Interviewer: The target is the flagellar brake protein YcgR from Thauera aminoaromatica: MAELSTPSPASPAPLDGGRGDELEKFTLRGARQILQLLQDLITHRGLITAHTGGGHSFMTAVLKVDEERGRVVLDPSPDPQANRRALAAPRLTCVTQLDGIRIQFPLVGLGEGQDKGRPALFAPLPAEMLRLQRREFYRLQVPLAHELSCLLKAEDLARKPVEVSARVIDIGAGGVAVVVPTGAAEFVIGGTLPACRLALPDGEPIELDLEVRNLNRQTQRNGTEQLRVGLRFAALPRAADTRIQRYIFKTERALNAKARGGL

The starting nanobody is: DVQLVESGGGLVQAGGSLRLSCAASGFTFSSYAMYWGRQAPGKGREWVSGISSGGGSTAYASSVKGRFTISRDNAKNTLYLQMNNLKPEDTALYYCAKSDWESGEFPYWGQGTQVTVSS

Predicted complex (target, then binder):
């Protein structure tokens, strides 16, 4: 029998990113704070990406909080295999946004059952929730009409250079998230993509170096697979940073004006 | 069930070399990027290196770049780490890991193989 000396998966360290103590000030542990944040997600009908491990995730939502029993009630996946993976996982890592603020929380002890005669997933209330209310963690969701793209200079399976035009789905002060077809290039967390080109609407593309920070494989309902790639700006010249911040600010103002006009 | 079993560690003098192996089972190895991490005594897990699912892209921590080489053999479901010019600060328990989380979590890693570098 192999000896078990590995670290606990309950508190894995990030690769190169922030330390756990740096995130402590964004961590909610008070029961009332947690209940209020969960209720806000319910009220705003926030969609949650639930990561089950093994590169798999599914979309869900908090349907209600059972305060008396100390449980959250989640919407099950229409895919029975996703539900089985979720129930087998030692924990479910839930990620969402509320008013542009990233929310992340673990659920452990997930079980299945019924809520008012409908299938549902249940878990104890999380002991903590991460609420990253901080300017550098903010990510603007890029409007589809802007058609923002980033030309990635990557490598294929044969270690040959390949250029991939990737649609930008969000952008912030520290990086972008993009989507590419699965297999378009080889990516690895920690990999550096030099001399990529970010196309903003207001001028020439910005040349910048990117570092892969996260990878998420997604299967669309039609069976098409794509890869969501989280990219950090490795070194960002001041002029490029200014243009990115201007784009974010201008777009936020336009979206806010549209929302006041009765989206 | 996902299993990762590391081997190839040992005691070596500074300047020496070791090659670590990680035997993988319980998942489609060729579909996943794979990683090496290490944990020195009294310290947290440190990322060392990563390789893409097909082997087309690799990455290294700055402390090991130029000295360590990650590789994989998808036909044998095996991950490798060639470690050259070893230094005492490379002394650690080395783990291979599988990561598929957007948040950078590593829910699957092996038991580790000990590497000890003497001066």
């Amino acid at each position: 029998m192999a000896e078990l000396s590995t670290p606990s998966p309950a508190s894995p360290a990030p690769l190169d990113g922030g330390r756990g103590d740096e995130l402590e000030k964004f961590t909610l542990r008070g029961a009332r704070q947690i209940l209020q944040l969960l209720q806000d997600l319910i009220t705003h009908r926030g969609l949650i990406t639930a990561h089950t491990g093994g590169g798999h995730s599914f979309m869900t939502a908090v349907l209600k909080v059972d305060e008396e029993r100390g449980r959250v009630v989640l919407d099950p996946s229409p895919d029975p295999q996703a539900n089985r993976r979720a129930l087998a996982a030692p924990r479910l890592t839930c990620v969402t946004q509320l008013d542009g603020i990233r929310i992340q929380f673990p659920l452990v002890g997930l079980g299945e059952g019924q809520d008012k005669g409908r299938p549902a997933l249940f878990a104890p209330l999380p002991a903590e929730m991460l609420r990253l209310q901080r300017r550098e963690f903010y990510r603007l969701q890029v409007p589809l009409a802007h058609e923002l793209s980033c030309l990635l200079k990557a490598e294929d399976l044969a270690r040959k250079p390949v250029e991939v035009s990737a649609r930008v789905i969000d952008i912030g002060a520290g990086g972008v998230a993009v989507v590419v077809p699965t297999g378009a290039a080889e990516f690895v967390i920690g990999g550096t993509l030099p001399a990529c080109r970010l196309a903003l609407p207001d001028g020439e593309p910005i040349e910048l170096d990117l570092e892969v920070r996260n990878l998420n494989r997604q299967t669309q309902r039609n069976g098409t697979e794509q890869l969501r790639v989280g990219l950090r700006f490795a070194a960002l010249p001041r002029a490029a940073d200014t243009r990115i911040q201007r784009y974010i600010f201008k777009t936020e103002r336009a979206l806010n004006a549209k929302a006041r006009g009765g989206l | 069930d996902v299993q990762l079993v590391e081997s190839g560690g040992g005691l070596v003098q500074a300047g020496g070399s070791l090659r670590l192996s990680c035997a993988a089972s319980g998942f489609t190895f060729s579909s996943y990027a794979m990683y090496w991490g290490r944990q020195a005594p009294g310290k947290g897990r440190e990322w060392v290196s990563g390789i893409s699912s097909g082997g087309g892209s690799t990455a290294y921590a700055s402390s090991v770049k130029g000295r360590f080489t990650i590789s994989r053999d998808n036909a044998k479901n095996t991950l490798y780490l060639q470690m050259n010019n070893l230094k005492p600060e490379d002394t650690a328990l080395y783990y291979c890991a599988k990561s598929d989380w957007e948040s950078g979590e590593f829910p699957y890693w092996g038991q580790g193989t000990q590497v000890t570098v003497s001066s």

Designer: Every binding outcome here is computed from a predicted structure, and neither is measured.

Interviewer: The first step changes the binder's CDR3 loop: S to Q at position 99 and D to T at position 100. What happens?

Designer: Predicted binding stays equally poor. Neither version has a reliable placement on the target, so the start remains our reference, the best design so far.

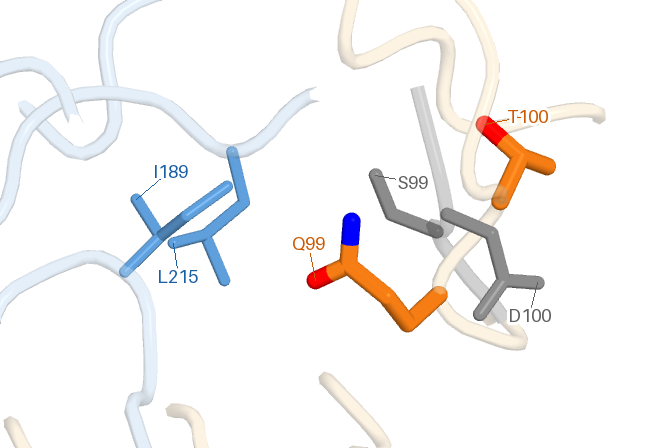
Binder S to Q at position 99 and D to T at position 100, old side chains gray and new orange, with target I189 and L215 blue. Dashes in these pictures mark polar contacts in a single prediction; the discussion ignores those that don't recur across predictions.

Interviewer: What about S to W at position 103 with E to S at position 105?

Designer: Binding is predicted to remain just as poor, again without a dependable pose. The reference stands.

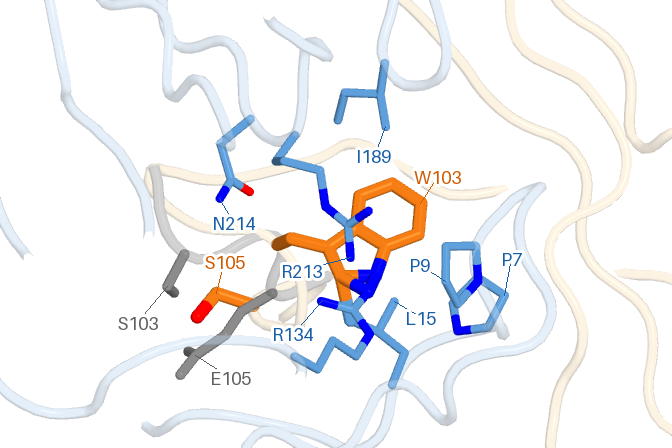
The substitutions at binder positions 103 and 105, with target I189, R213 and N214.

Interviewer: And S to W at position 103 with E to T at position 105?

Designer: This pair is predicted to improve binding and becomes the reference. Only threonine in place of serine separates it from the previous step, but the pose is still too uncertain for contacts to explain why.

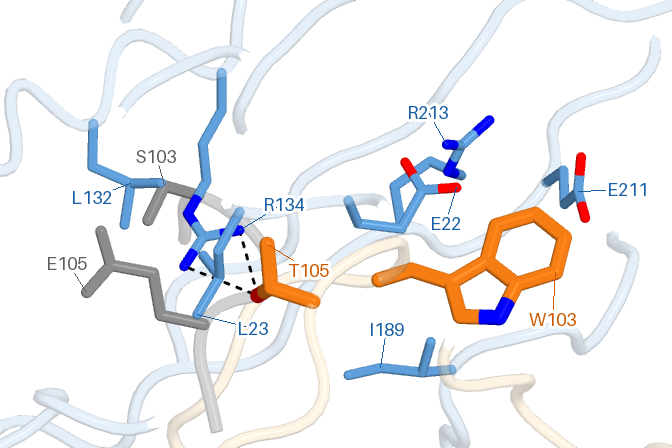
New binder residues W103 and T105, with target I189, E211 and R213.

Interviewer: Next come G to N at position 56 and A to M at position 59, in CDR2, with G to N at position 104.

Designer: They are predicted to impair binding and are dropped. Replacing glycines can restrict a loop, though there is no trustworthy pose to support that explanation.

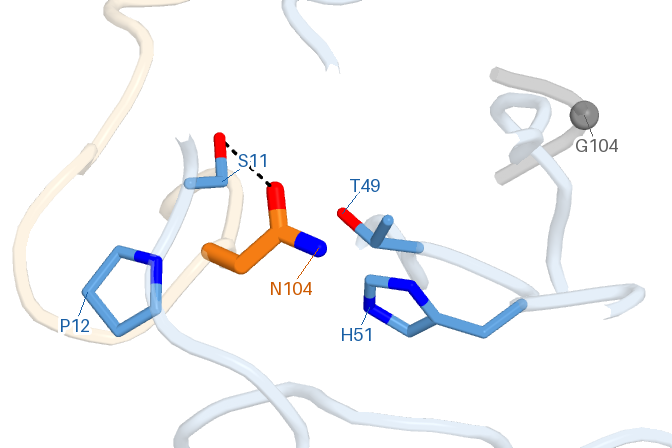
Binder G to N at position 104, with target S11, P12, T49 and H51.

Interviewer: How about S to Q at position 99, D to T at position 100 and W to Y at position 101?

Designer: The trio is predicted to boost binding, giving a new reference. A credible pose now emerges. Binder Y101 rests against target L215, R217 and L227, and its backbone hydrogen-bonds to that of R217. Binder Q99 grazes target I189, while T100 makes no lasting contact. The tyrosine ring plausibly suits those leucines, but no substitution is tested alone.

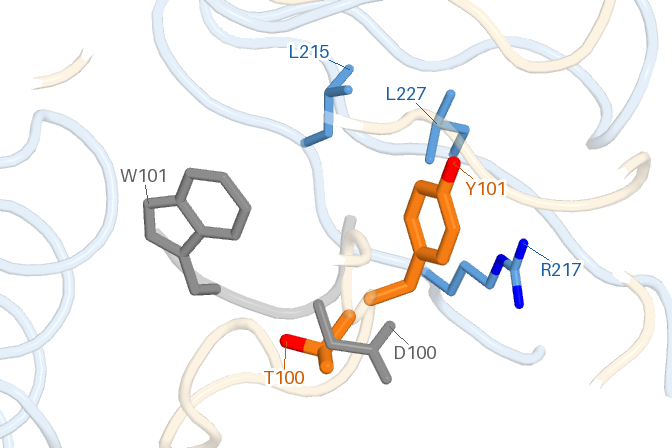
New binder residues Y101 and T100, with target L215, R217 and L227.

Interviewer: In CDR2, what do S to K at position 53 and G to W at position 55 do?

Designer: They leave predicted binding about the same and are not kept. Binder S53 hydrogen-bonds to target E186; K53 forms a salt bridge there instead and touches target L157. Binder G55 skims target R159 and E186, whereas W55 lies against target A158 and R159 and pairs backbones with L157. The pose differs, so the new contacts may merely replace old ones.

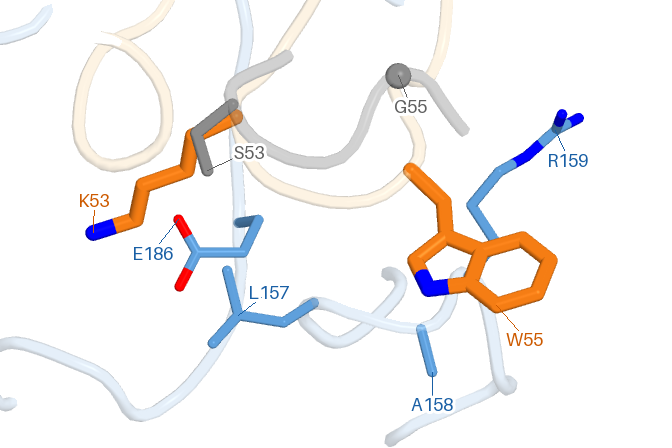
New binder residues K53 and W55, with target L157, A158, R159 and E186.

Interviewer: And Q to T at position 99 with T to D at position 100?

Designer: Little change in binding is predicted, so the reference holds. Unlike T100, binder D100 forms a salt bridge with target R217 and a backbone hydrogen bond with target L215. Position 99 loses its light touch on target I189. As the pose shifts, binder V2 and Y32 gain contacts while W47, S52 and Y101 each lose one, perhaps cancelling the benefit.

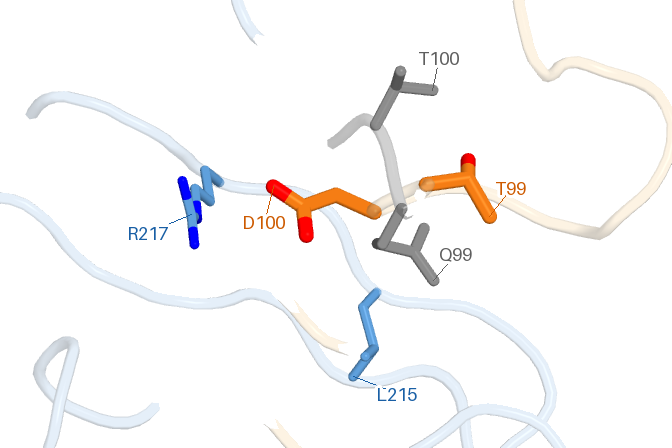
New binder residues T99 and D100, with target L215 and R217.

Interviewer: What if T to D at position 100 comes with T to S at position 105?

Designer: That is predicted to boost binding greatly, and both enter the reference. Neither threonine has a steady partner; now binder D100 just brushes target R102 and L215, and binder S105 brushes target I189. Such faint contacts don't explain so large a gain. The nanobody sits differently, so the effect may come through loop shape.

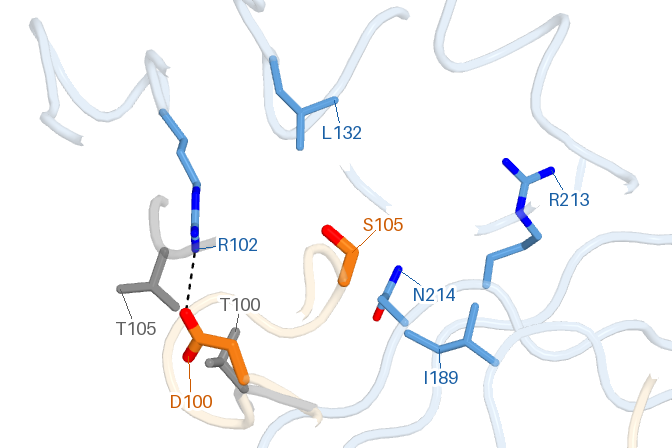
New binder residues D100 and S105, with target R102, I189, R213 and N214.

Interviewer: Then D to E at position 100, E to P at position 102 and S to T at position 105?

Designer: Together they are predicted to impair binding severely, and are discarded. No reliable pose survives. In the reference, the backbone of binder E102 hydrogen-bonds to target N216. Proline lacks an amide hydrogen and constrains the backbone, which could disrupt this arrangement, although the other substitutions may contribute.

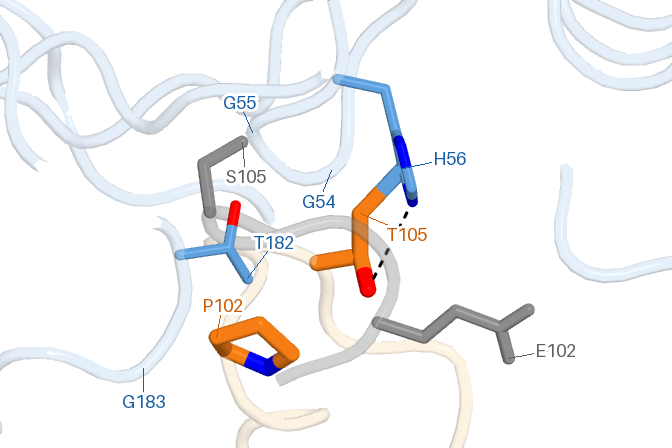
New binder residues P102 and T105, with target G54, G55, H56 and T182.

Interviewer: What does W to S at position 103 do alone?

Designer: It is predicted to improve binding and joins the reference. Binder W103 leans on target Q97 and R102, while S103 hardly reaches target N216. However, the pose shifts and binder Q99 gains a hydrogen bond to the backbone of target L215. The smaller side chain may let CDR3 settle against that strand.

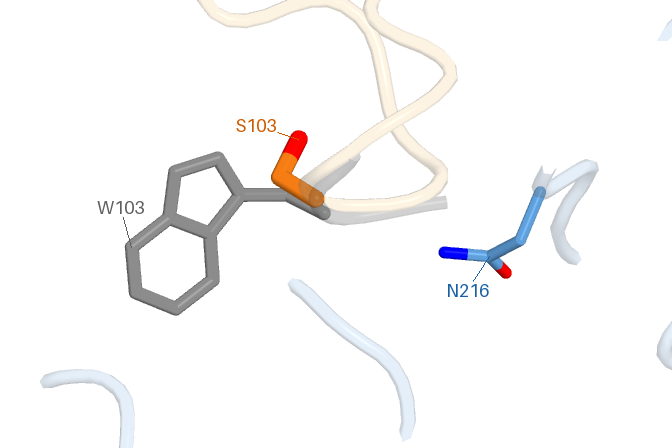
Binder W to S at position 103, with target N216.

Interviewer: How do S to L at position 52, A to Y at position 59 and Y to I at position 101 fare?

Designer: They are predicted to diminish binding sharply, so the reference stays. In a different pose, binder L52 and Y59 touch more target residues than their predecessors, but leucine cannot make serine's hydrogen bond to target E186. Binder I101 retains target L215, L227 and a hydrogen bond to R217, yet loses tyrosine's packing against N216 and R217 and the bond to N216. Extra bulk seems a poor exchange for these interactions, though the causes cannot be separated.

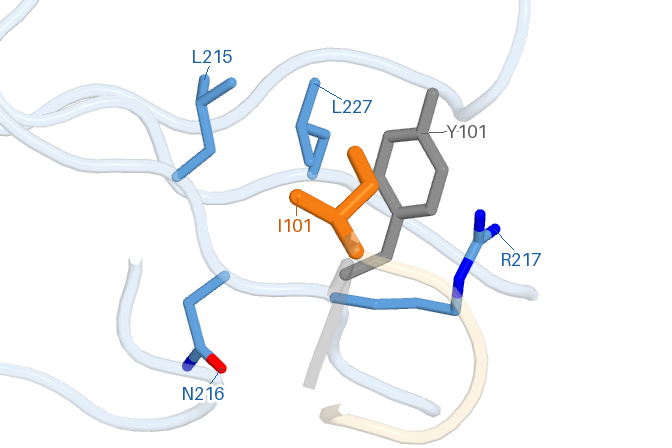
Binder Y to I at position 101, with target L215, N216, R217 and L227.

Interviewer: And G to K at position 55, S to H at position 57 and F to L at position 106?

Designer: This set is predicted to impair binding and is left behind. Binder K55 keeps glycine's backbone bond to target R159 but loses the one to E186. Binder H57 gains packing but gives up serine's bond to target E155. Binder L106 still meets target I189 and adds L15. With the shifted pose, binder G56 and Y101 also lose hydrogen bonds, so a thinner polar network may outweigh the added packing.

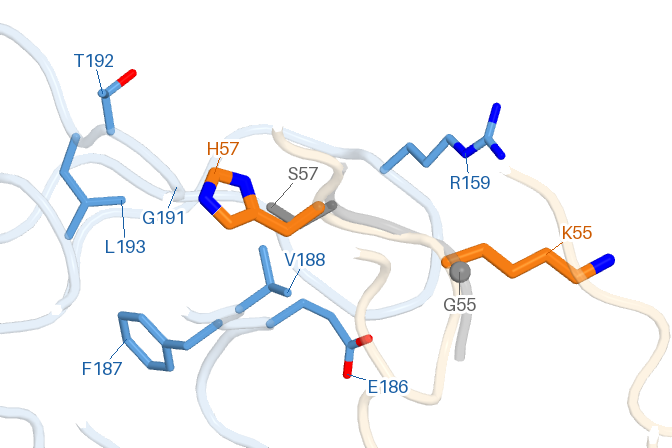
New binder residues K55 and H57, with target R159, E186, F187 and V188.

Interviewer: What about S to W at position 103, S to T at position 105 and Y to I at position 108?

Designer: The combination is predicted to diminish binding, leaving the reference in place. Binder positions 103 and 105 still only graze the target, and 108 still has no stable partner. The cost may be indirect: the pose moves, and binder Y101 loses its backbone bond to target N216.

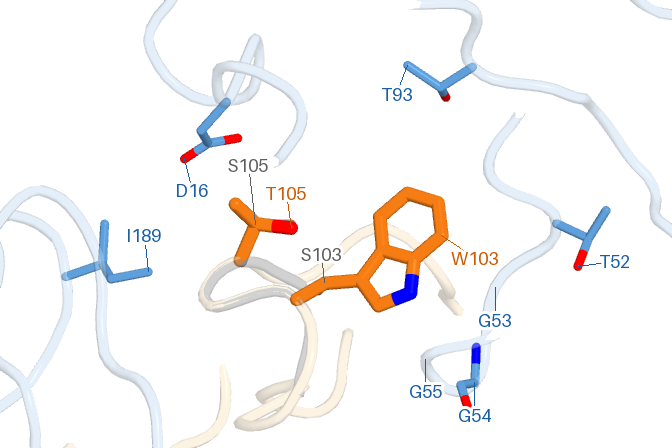
New binder residues W103 and T105, with target D16, T52, T93 and I189.

Interviewer: And E to H at position 102, S to W at position 103 and S to T at position 105?

Designer: These are predicted to impair binding slightly and are not adopted. Binder H102 preserves glutamate's backbone bond to target N216. Replacing faint contacts, binder W103 hydrogen-bonds to target T49, and binder T105 to target R102. Yet the pose shifts and binder Y101 loses its bond and packing with target N216, possibly offsetting those gains.

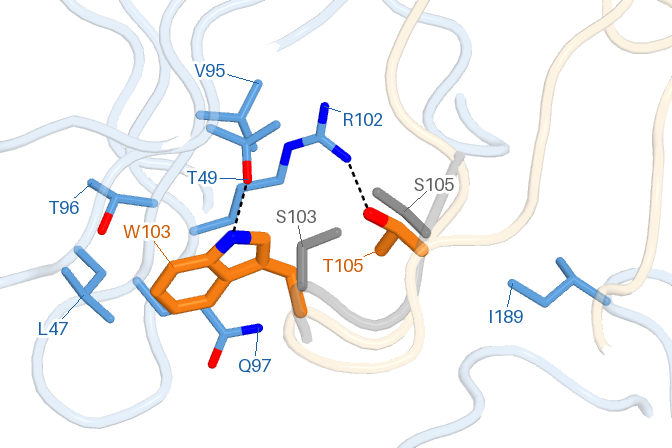
New binder residues W103 and T105, with target T49, Q97 and R102.

Interviewer: Which design is best overall?

Designer: The reference obtained by restoring S103: DVQLVESGGGLVQAGGSLRLSCAASGFTFSSYAMYWGRQAPGKGREWVSGISSGGGSTAYASSVKGRFTISRDNAKNTLYLQMNNLKPEDTALYYCAKQDYESGSFPYWGQGTQVTVSS

It differs from the start by Q99, Y101 and S105, and is predicted to bind far better, with a confidently modelled interface.

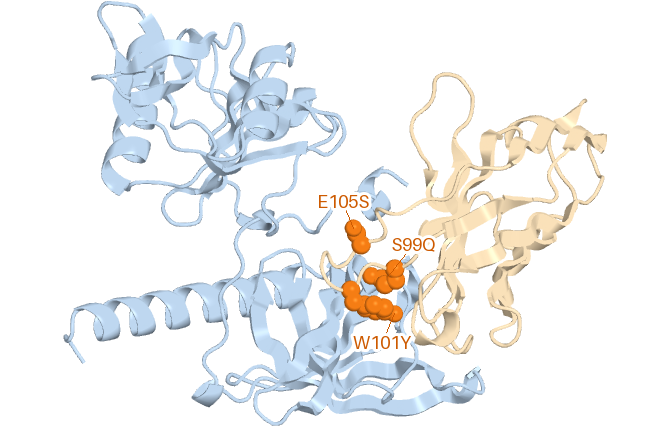
The final complex, target pale blue and binder pale orange, with side chains that differ from the start as orange spheres.

Interviewer: So what does this target want from a binder?

Designer: The predictions favor a CDR3 lying along the target strand from L215 to R217. On the binder, that means aromatic Y101 for packing, polar Q99 reaching the target backbone, and backbone hydrogen bonds from positions 101, 102 and 104, with small serines at 103 and 105.

They also favor a compact CDR2, where S52, S57 and glycines 54 to 56 form hydrogen bonds with target E186, E155 and R159. The binder's aromatic Y35, W47 and F106 cover target V188 to G190.

Avoid tryptophan at binder position 103 in this pose. Bulky CDR2 replacements, isoleucine at 101 and proline at 102 also warrant caution, though they appear only in combinations. Preserving the hydrogen bonds to target E186 and N216 appears more useful than adding contacts elsewhere.